User: The target is BppU N-terminal domain-containing protein.

Target sequence: MPIIRKVTDIAAAGTFFPLQGSQYEYLPFNALIEFAIVNRDATGTNDLKATVYSGSDVLQEQANVDVKATATAVYPDDFLLQDVAAAGERIGVQLDSVASANAICLTVVRITPL

Starting nanobody sequence: QVQLQESGGGLVQAGGSLRLSCAASGSISSLRVMGWYRQAPGKEREFVAGIFSHGYAIYADSVKGRFTISRDNAKNTVYLQMNSLKPEDTAVYYCAVLKSNNVDEDYVTESDVDYWGQGTQVTVSS

Backbone model:
């Protein structure tokens, strides 16, 4: 079962794509896809928004990313977004930050072949 | 136009400690991910530890709990504190600046590196 763990440095306002260019950005097989997105901003003041998609399906749009003190993703509790996707479909996460606060975003994707 | 200068290598007995330093000069942002790789004789260069601008650190499994990476952004300097050294830690240690601030925590390789240092020898005797 492939698992992707991307650490993204959100040092300034902007848009970020943690899964772009990764090995499983385009699924090689039909799969259950489970996403966890965790903001490691210990101050709790960063305005980080996530959009999560699987093929043409938007699973979440511009939602606040929860700040988590441990900076880890705990299965299953933190994997609240899921989809069943076909081989050849593209998966992705778009992170949008309007703040200049420092944040480290953890994006974890569990990929269970079906 | 980026230069990385390592220091602190040497000979140490097993169970001992060393602290490596790497000073970055030239046109380099303090926001870059920096790290350490190592190459033992006859082996490929492997990732050891990396540190993000905010101090978040990632480690190869073989060094977790024994090595600590840190940085001083005002000096553009990274440090590697190596404790409980083993003979298998013997290698040339290279400082590196990574290409991207978006890093696959489980799969960090040479292809992620933008700039390399010249290396410093660490030898751990049994």
């Amino acid at each position: 079962m492939p698992i992707i763990r991307k650490v993204t440095d959100i040092a300034a306002a902007g848009t970020f794509f943690p899964l772009q260019g990764s090995q499983y950005e385009y699924l090689p097989f039909n799969a259950l896809i489970e996403f966890a997105i965790v903001n490691r901003d210990a101050t709790g003041t960063n305005d980080l928004k996530a959009t999560v998609y699987s093929g043409s399906d938007v699973l979440q749009e511009q939602a606040n990313v929860d700040v988590k003190a441990t900076a880890t993703a705990v299965y299953p509790d933190d994997f609240l977004l899921q989809d069943v996707a076909a081989a050849g479909e593209r998966i992705g996460v778009q992170l949008d930050s309007v703040a200049s606060a420092n944040a480290i975003c953890l994006t974890v994707v569990r990929i269970t072949p079906l | 136009q980026v230069q990385l200068q390592e220091s602190g290598g040497g000979l140490v007995q097993a169970g001992g400690s060393l602290r490596l330093s790497c000073a970055a000069s030239g046109s380099i942002s303090s926001l870059r991910v920096m790290g350490w790789y190592r190459q033992a004789p006859g082996k490929e260069r492997e990732f050891v530890a990396g540190i993000f601008s905010h101090g978040y650190a990632i480690y190869a499994d073989s060094v977790k709990g024994r090595f600590t990476i840190s940085r001083d952004n005002a000096k553009n300097t990274v440090y590697l504190q190596m404790n409980s050294l083993k003979p298998e830690d013997t290698a040339v240690y290279y400082c590196a600046v990574l290409k991207s601030n978006n890093v696959d925590e489980d799969y960090v390789t040479e292809s992620d590196v933008d700039y390399w240092g010249q290396g410093t020898q660490v030898t751990v005797s049994s």

Reply: Every structure and binding outcome here is predicted rather than measured.

User: Numbering sequentially along each chain, is binding better after changing the binder's phenylalanine 52 to methionine, asparagine 101 to glutamine, valine 103 to tryptophan and aspartate 106 to glutamine?

Reply: In the starting design, our baseline, Phe52 in CDR2 rests against target Val7, Asp9 and Ile104. In CDR3, Asn101 and Val103 make backbone hydrogen bonds with target Asp9 and Val7 respectively, and Asp106 forms a salt bridge with target Arg5. Predicted binding is far worse. No reliable bound arrangement emerges, and no single replacement can be blamed.

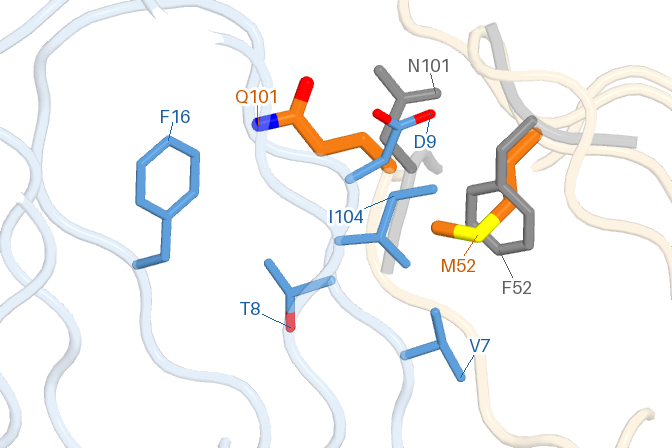
Phenylalanine 52 to methionine and asparagine 101 to glutamine, with old side chains gray, new ones orange, and target residues, including Val7, Asp9 and Ile104, blue. Here and below, any dashes link polar atoms that lie close in one sampled model; a bond that most other predictions lack is treated as absent in the text.

User: Does the variant with only phenylalanine 52 to tyrosine outperform the baseline?

Reply: No, it underperforms by a large predicted margin, with no dependable placement on the target. Tyrosine adds just a hydroxyl, so the site beside target Val7 and Ile104 may lack room for it or disfavor its polarity.

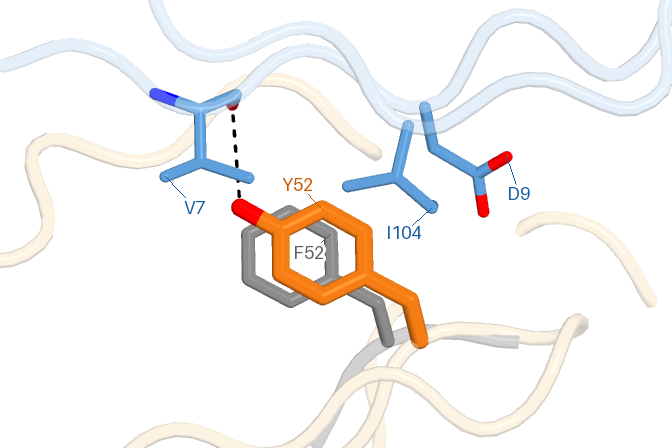
Phenylalanine 52 to tyrosine, beside target Val7, Asp9 and Ile104.

User: Consider phenylalanine 52 to lysine with valine 103 to glutamine, both at positions contacting target Val7. Does this raise, lower or preserve binding?

Reply: It lowers predicted binding sharply, leaving the complex uncertain. A charged lysine probably suits that greasy patch poorly, though the glutamine may also contribute.

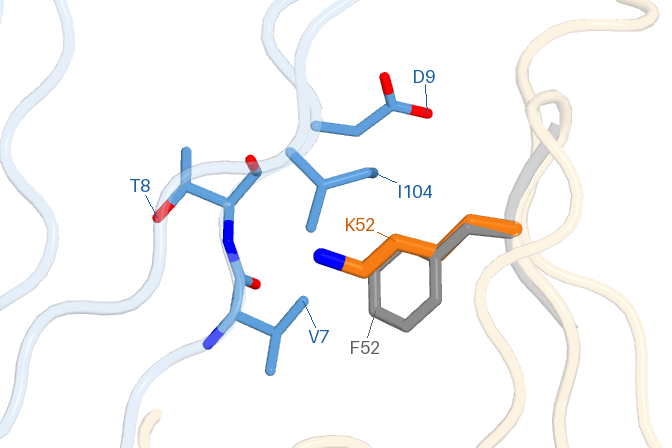
Phenylalanine 52 to lysine, overlaid on the earlier pose near target Val7, Asp9 and Ile104.

User: Any binding benefit from serine 53 to valine with tyrosine 107 to aspartate?

Reply: Ser53 in CDR2 hydrogen-bonds to target Asp9, while Tyr107 in CDR3 has no lasting contact. Yes, there is a predicted benefit, and this becomes the baseline. Neither new residue steadily touches the target, but binder Arg32 now engages target Asp9, Ala11 and Asn102. Binder Leu31 and His54 leave target Ala11, and His54 loses its hydrogen bond to Asp9. Removing the serine may free Asp9 for the arginine, although neither replacement is tested alone.

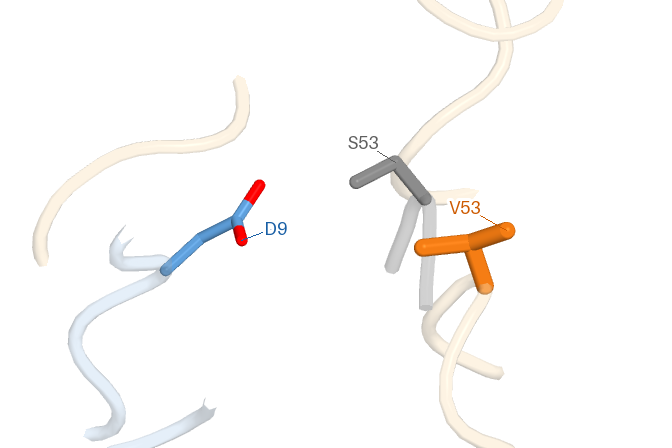
Serine 53 to valine, beside target Asp9.

User: Is binding better after arginine 32 to aspartate, or not?

Reply: Arg32 in CDR1 forms a salt bridge with target Asp9, lies against Ala11 and hydrogen-bonds to the target's Asn102. Binding is predicted to be worse. Asp32 still touches target Asp9, but now sets negative charge against negative charge, so attraction likely gives way to repulsion.

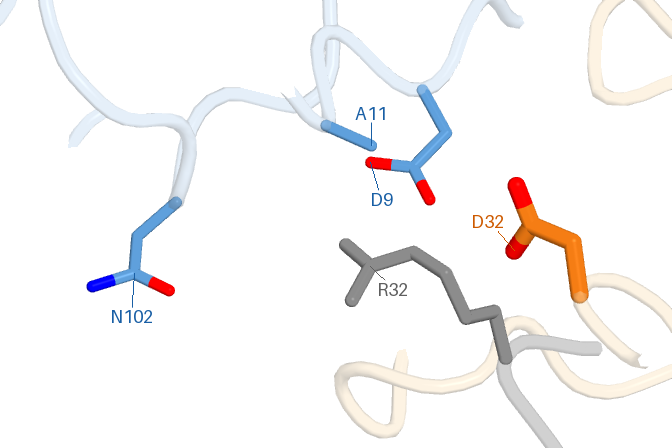
Arginine 32 to aspartate, with target Asp9, Ala11 and Asn102.

User: Does a variant with arginine 32 to glutamate, phenylalanine 52 to proline, asparagine 101 to aspartate and aspartate 104 to leucine outperform the baseline?

Reply: Arg32 and Phe52 hold the contacts already described, Asn101 now only grazes the target, and Asp104 leans on target Lys6. No, the variant greatly underperforms in the prediction and finds no clear binding position. Losing the aromatic ring while adding acids near target Asp9 is a plausible cause.

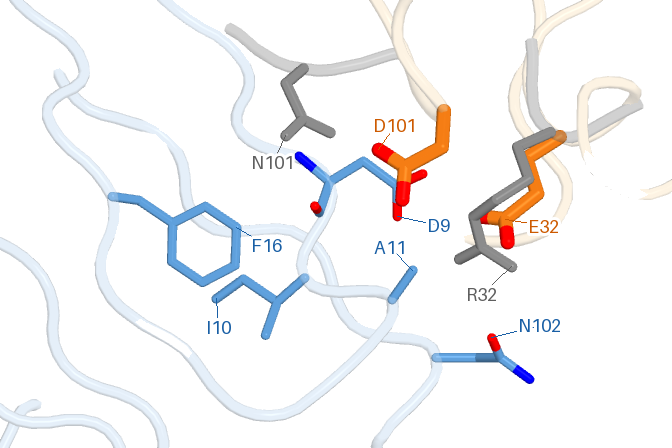
Asparagine 101 to aspartate and arginine 32 to glutamate, overlaid on the earlier pose near target Asp9, Ala11 and Phe16.

User: Consider histidine 54 to aspartate. Does it raise, lower or preserve binding?

Reply: His54 in CDR2 hydrogen-bonds to the backbone of target Asn102 and Ala103 and touches Ile104. The replacement raises predicted binding and joins the baseline. Asp54 stays against target Ile104 and gains a salt bridge with target Arg40, while binder Phe52 loses contact with target Asp9. The charge pair probably outweighs the lost hydrogen bonds.

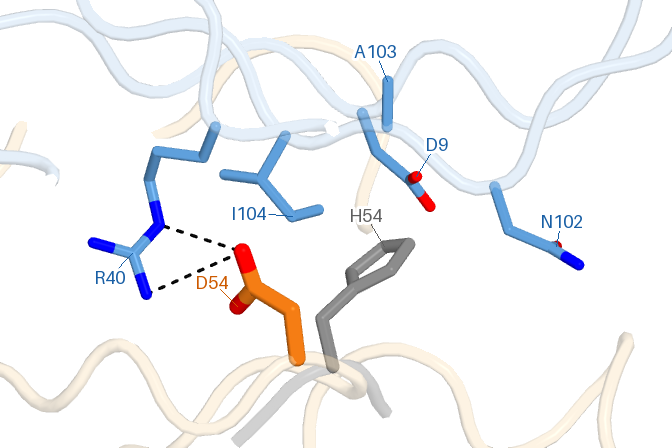
Histidine 54 to aspartate, with target Arg40, Asn102, Ala103 and Ile104.

User: Any benefit from aspartate 54 to proline with serine 100 to arginine?

Reply: Asp54 pairs with target Arg40, and Ser100 in CDR3 holds target Asp9 through backbone and side-chain hydrogen bonds. None: the pair is a large predicted liability, with no trustworthy docking. Proline cannot keep the salt bridge, and arginine may be too bulky for the serine's place.

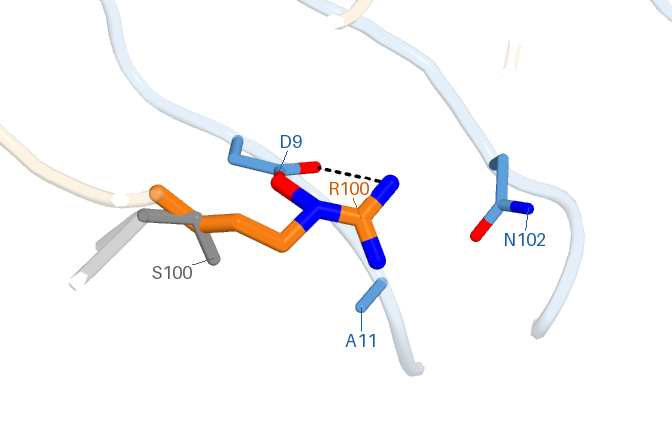
Serine 100 to arginine, with target Asp9, Ala11 and Asn102.

User: Is binding better after valine 33 to alanine, threonine 109 to serine, valine 113 to alanine and aspartate 114 to alanine?

Reply: Val33 is in CDR1 and the others in CDR3, all without steady target contact. Predicted binding is better, yes, and all four enter the baseline. The new residues make no steady contact either, so the contacts do not explain the gain.

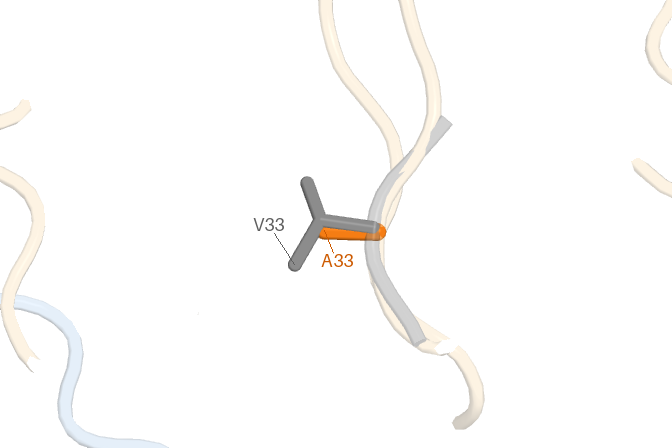
Valine 33 to alanine, with no target residue near enough to draw.

User: Does the glutamate 105 to arginine variant outperform the baseline?

Reply: Glu105 in CDR3 pairs its backbone with target Arg5 and lies against both Arg5 and Val7. No, the variant is predicted to underperform severely. Arg105 keeps the backbone bond but loses the Val7 contact and brings positive charge close to Arg5. Repulsion is the likely cost, even with the backbone pairing intact.

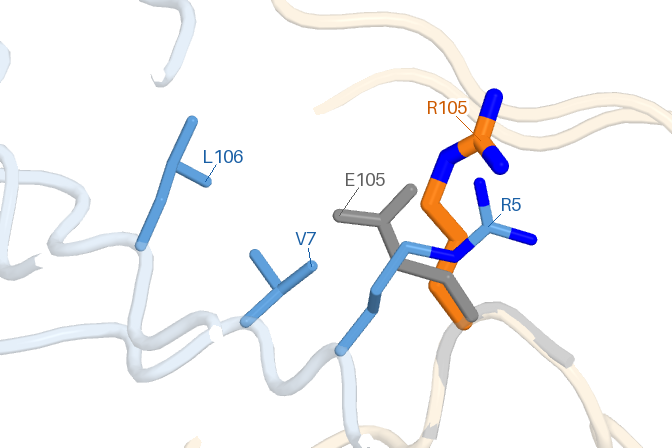
Glutamate 105 to arginine, with target Arg5, Val7 and Leu106.

User: Consider phenylalanine 52 to lysine with serine 100 to alanine. Does this raise, lower or preserve binding?

Reply: Phe52 covers target Val7 and Ile104, and Ser100 bonds to target Asp9. It lowers computed binding greatly, and no convincing complex forms. Alanine lacks the serine's hydroxyl, but lysine on the hydrophobic patch might be damaging enough alone.

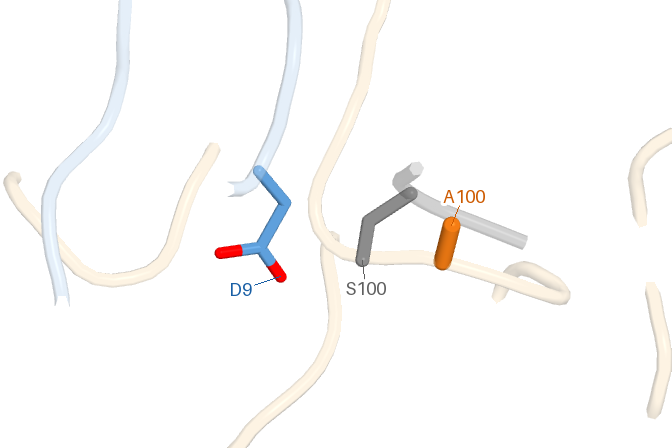
Serine 100 to alanine, overlaid on the earlier pose beside target Asp9.

User: Any benefit from tyrosine 56 to histidine with the binder's asparagine 102 to serine?

Reply: Tyr56 in CDR2 spans target Val7, Arg40, Thr72 and Leu106. Binder Asn102 rests on target Pro18 and hydrogen-bonds to its backbone. None is predicted; this is a major liability. His56 loses Thr72 while keeping the other contacts, and Ser102 only brushes the target, without the Pro18 bond. Both smaller side chains may fall short of their partners, though their effects cannot be separated.

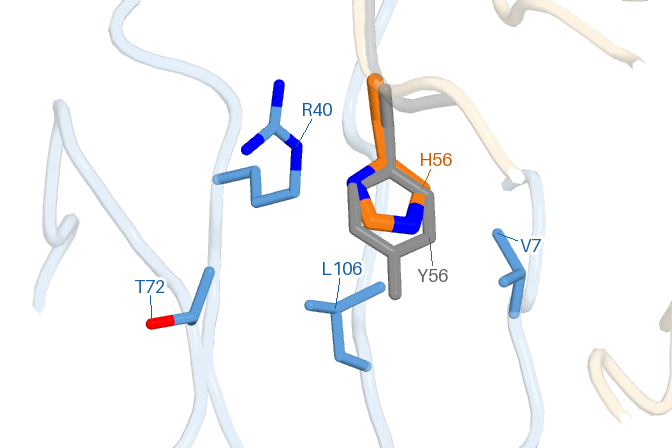
Tyrosine 56 to histidine, with target Val7, Arg40, Thr72 and Leu106.

User: Is binding better after arginine 32 to tyrosine, asparagine 101 to tyrosine, asparagine 102 to aspartate and glutamate 105 to tryptophan?

Reply: Binder Arg32, Asn102 and Glu105 engage target Asp9, Pro18 and Arg5 respectively, while Asn101 skims the surface. Predicted binding is far worse, and the binder's placement is unresolved. The lost Asp9 salt bridge and the added aromatic bulk could both matter.

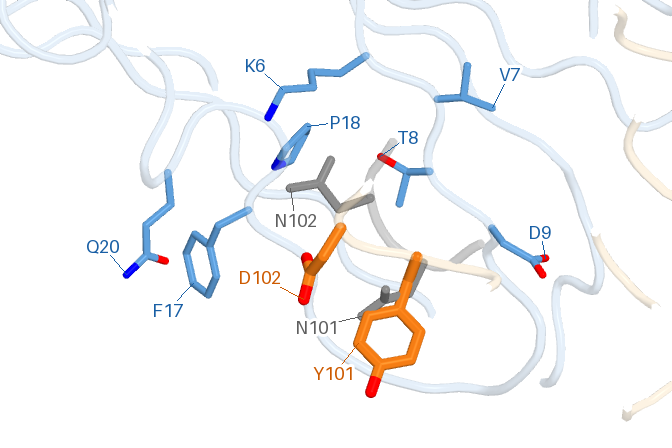
Asparagine 102 to aspartate and asparagine 101 to tyrosine, overlaid on the earlier pose near target Thr8, Asp9 and Pro18.

User: Does the variant with aspartate 107 to proline and alanine 114 to glutamate outperform the baseline?

Reply: Neither CDR3 residue has a persistent target contact. No, its modelled binding falls far below the baseline. The new residues also lack such contacts, which leaves the drop unexplained. Proline might restrict the loop's shape, but that is conjecture.

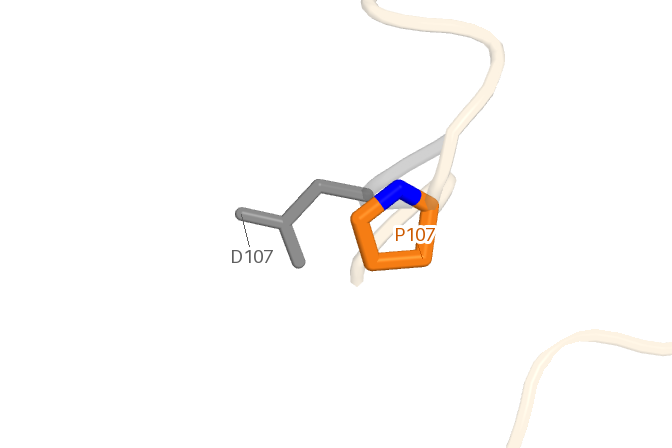
Aspartate 107 to proline, with no target residue near enough to draw.

User: Consider glycine 55 to aspartate with aspartate 104 to isoleucine. Does this raise, lower or preserve binding?

Reply: Gly55 in CDR2 lightly touches target Arg40, and Asp104 lies against target Lys6. It lowers predicted binding steeply, with no reliable fit. The loop may need glycine's flexibility, or Lys6 may prefer an acidic neighbor.

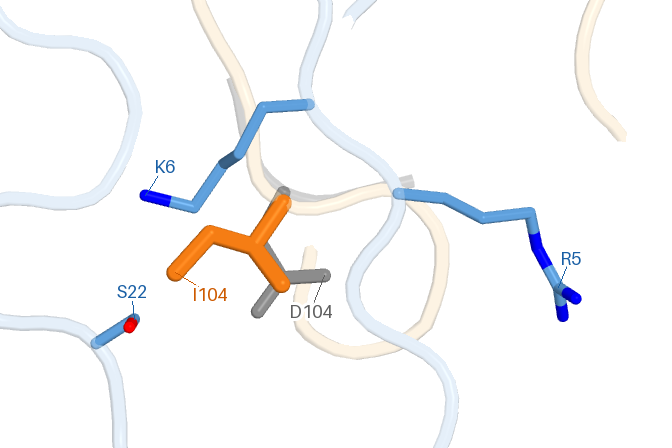
Aspartate 104 to isoleucine, overlaid on the earlier pose near target Arg5, Lys6 and Ser22.

User: Any benefit from aspartate 54 to alanine, serine 100 to aspartate, asparagine 101 to aspartate and valine 103 to alanine?

Reply: Asp54, Ser100 and Val103 bond to target Arg40, Asp9 and Val7 respectively, and Asn101 makes only glancing contact. None: the set is a heavy predicted liability and yields no credible complex. It removes the Arg40 salt bridge and adds acids near Asp9, either of which could hurt.

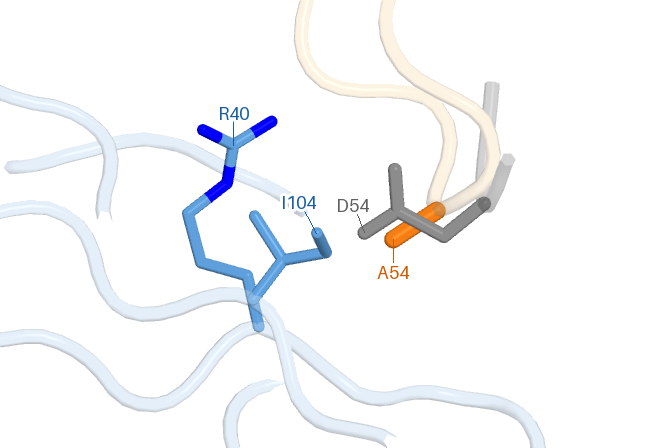
Aspartate 54 to alanine, with target Arg40 and Ile104.

User: Is binding better after phenylalanine 52 to aspartate, tyrosine 56 to arginine, asparagine 102 to histidine and aspartate 106 to glutamate?

Reply: Both aromatic rings contact target Val7, binder Asn102 holds target Pro18, and Asp106 pairs with target Arg5. Binding is expected to be far worse, with no well-defined bound position. Exchanging the rings for charges probably disrupts hydrophobic packing, though the other replacements may share the blame.

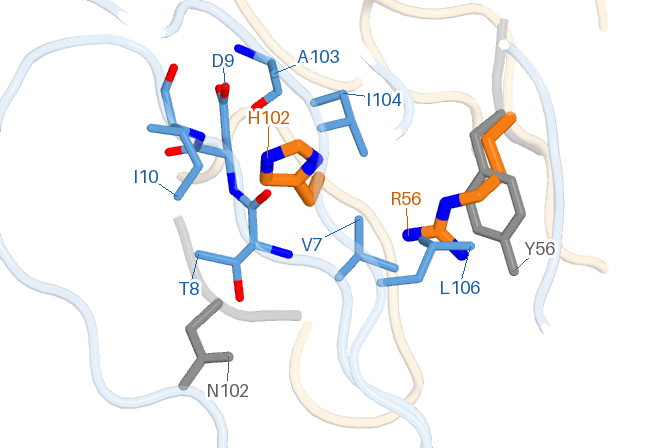
Tyrosine 56 to arginine and asparagine 102 to histidine, overlaid on the earlier pose near target Val7, Thr8, Ile104 and Leu106.

User: Which design comes out best overall?

Reply: It carries valine 33 to alanine, serine 53 to valine, histidine 54 to aspartate, tyrosine 107 to aspartate, threonine 109 to serine, valine 113 to alanine and aspartate 114 to alanine. Its predicted binding is far better than the starting design's, and its interface is modelled with confidence.

Final sequence: QVQLQESGGGLVQAGGSLRLSCAASGSISSLRAMGWYRQAPGKEREFVAGIFVDGYAIYADSVKGRFTISRDNAKNTVYLQMNSLKPEDTAVYYCAVLKSNNVDEDDVSESDAAYWGQGTQVTVSS

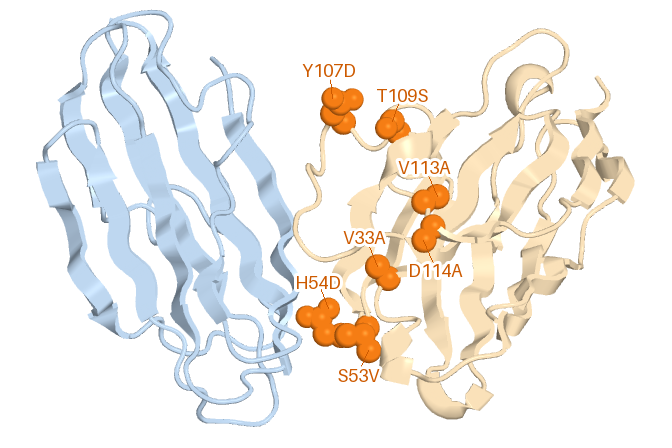
The whole final complex, with the target pale blue, the binder pale orange and side chains that differ from the start as orange spheres.

User: What does this target want from a binder?

Reply: The predictions favor a CDR3 that runs along a target strand, with binder Ser100, Val103 and Glu105 making backbone hydrogen bonds to target Asp9, Val7 and Arg5. Alongside, binder Asn102 reaches the backbone of target Pro18, and Asp104 rests on target Lys6.

They also favor hydrophobic cover for target Val7, Ile104 and Leu106, supplied by binder Phe52, Tyr56 and, in the final model, Val53. The clearest evidence is for phenylalanine at 52, where even tyrosine fares far worse.

Charges do best when matched locally: arginine at binder position 32 for target Asp9, aspartate at 54 for target Arg40, and acids at 105 and 106 beside target Arg5. Single replacements support this at 32, 54 and 105, while 106 changes only in combination.

The predictions argue against an acid at 32, a positive charge at 105 or any disturbance of Phe52 and, less certainly, against shrinking binder Tyr56 and Asn102 or putting proline in these loops. Positions without target contacts need care too, since replacements there move predicted binding in both directions.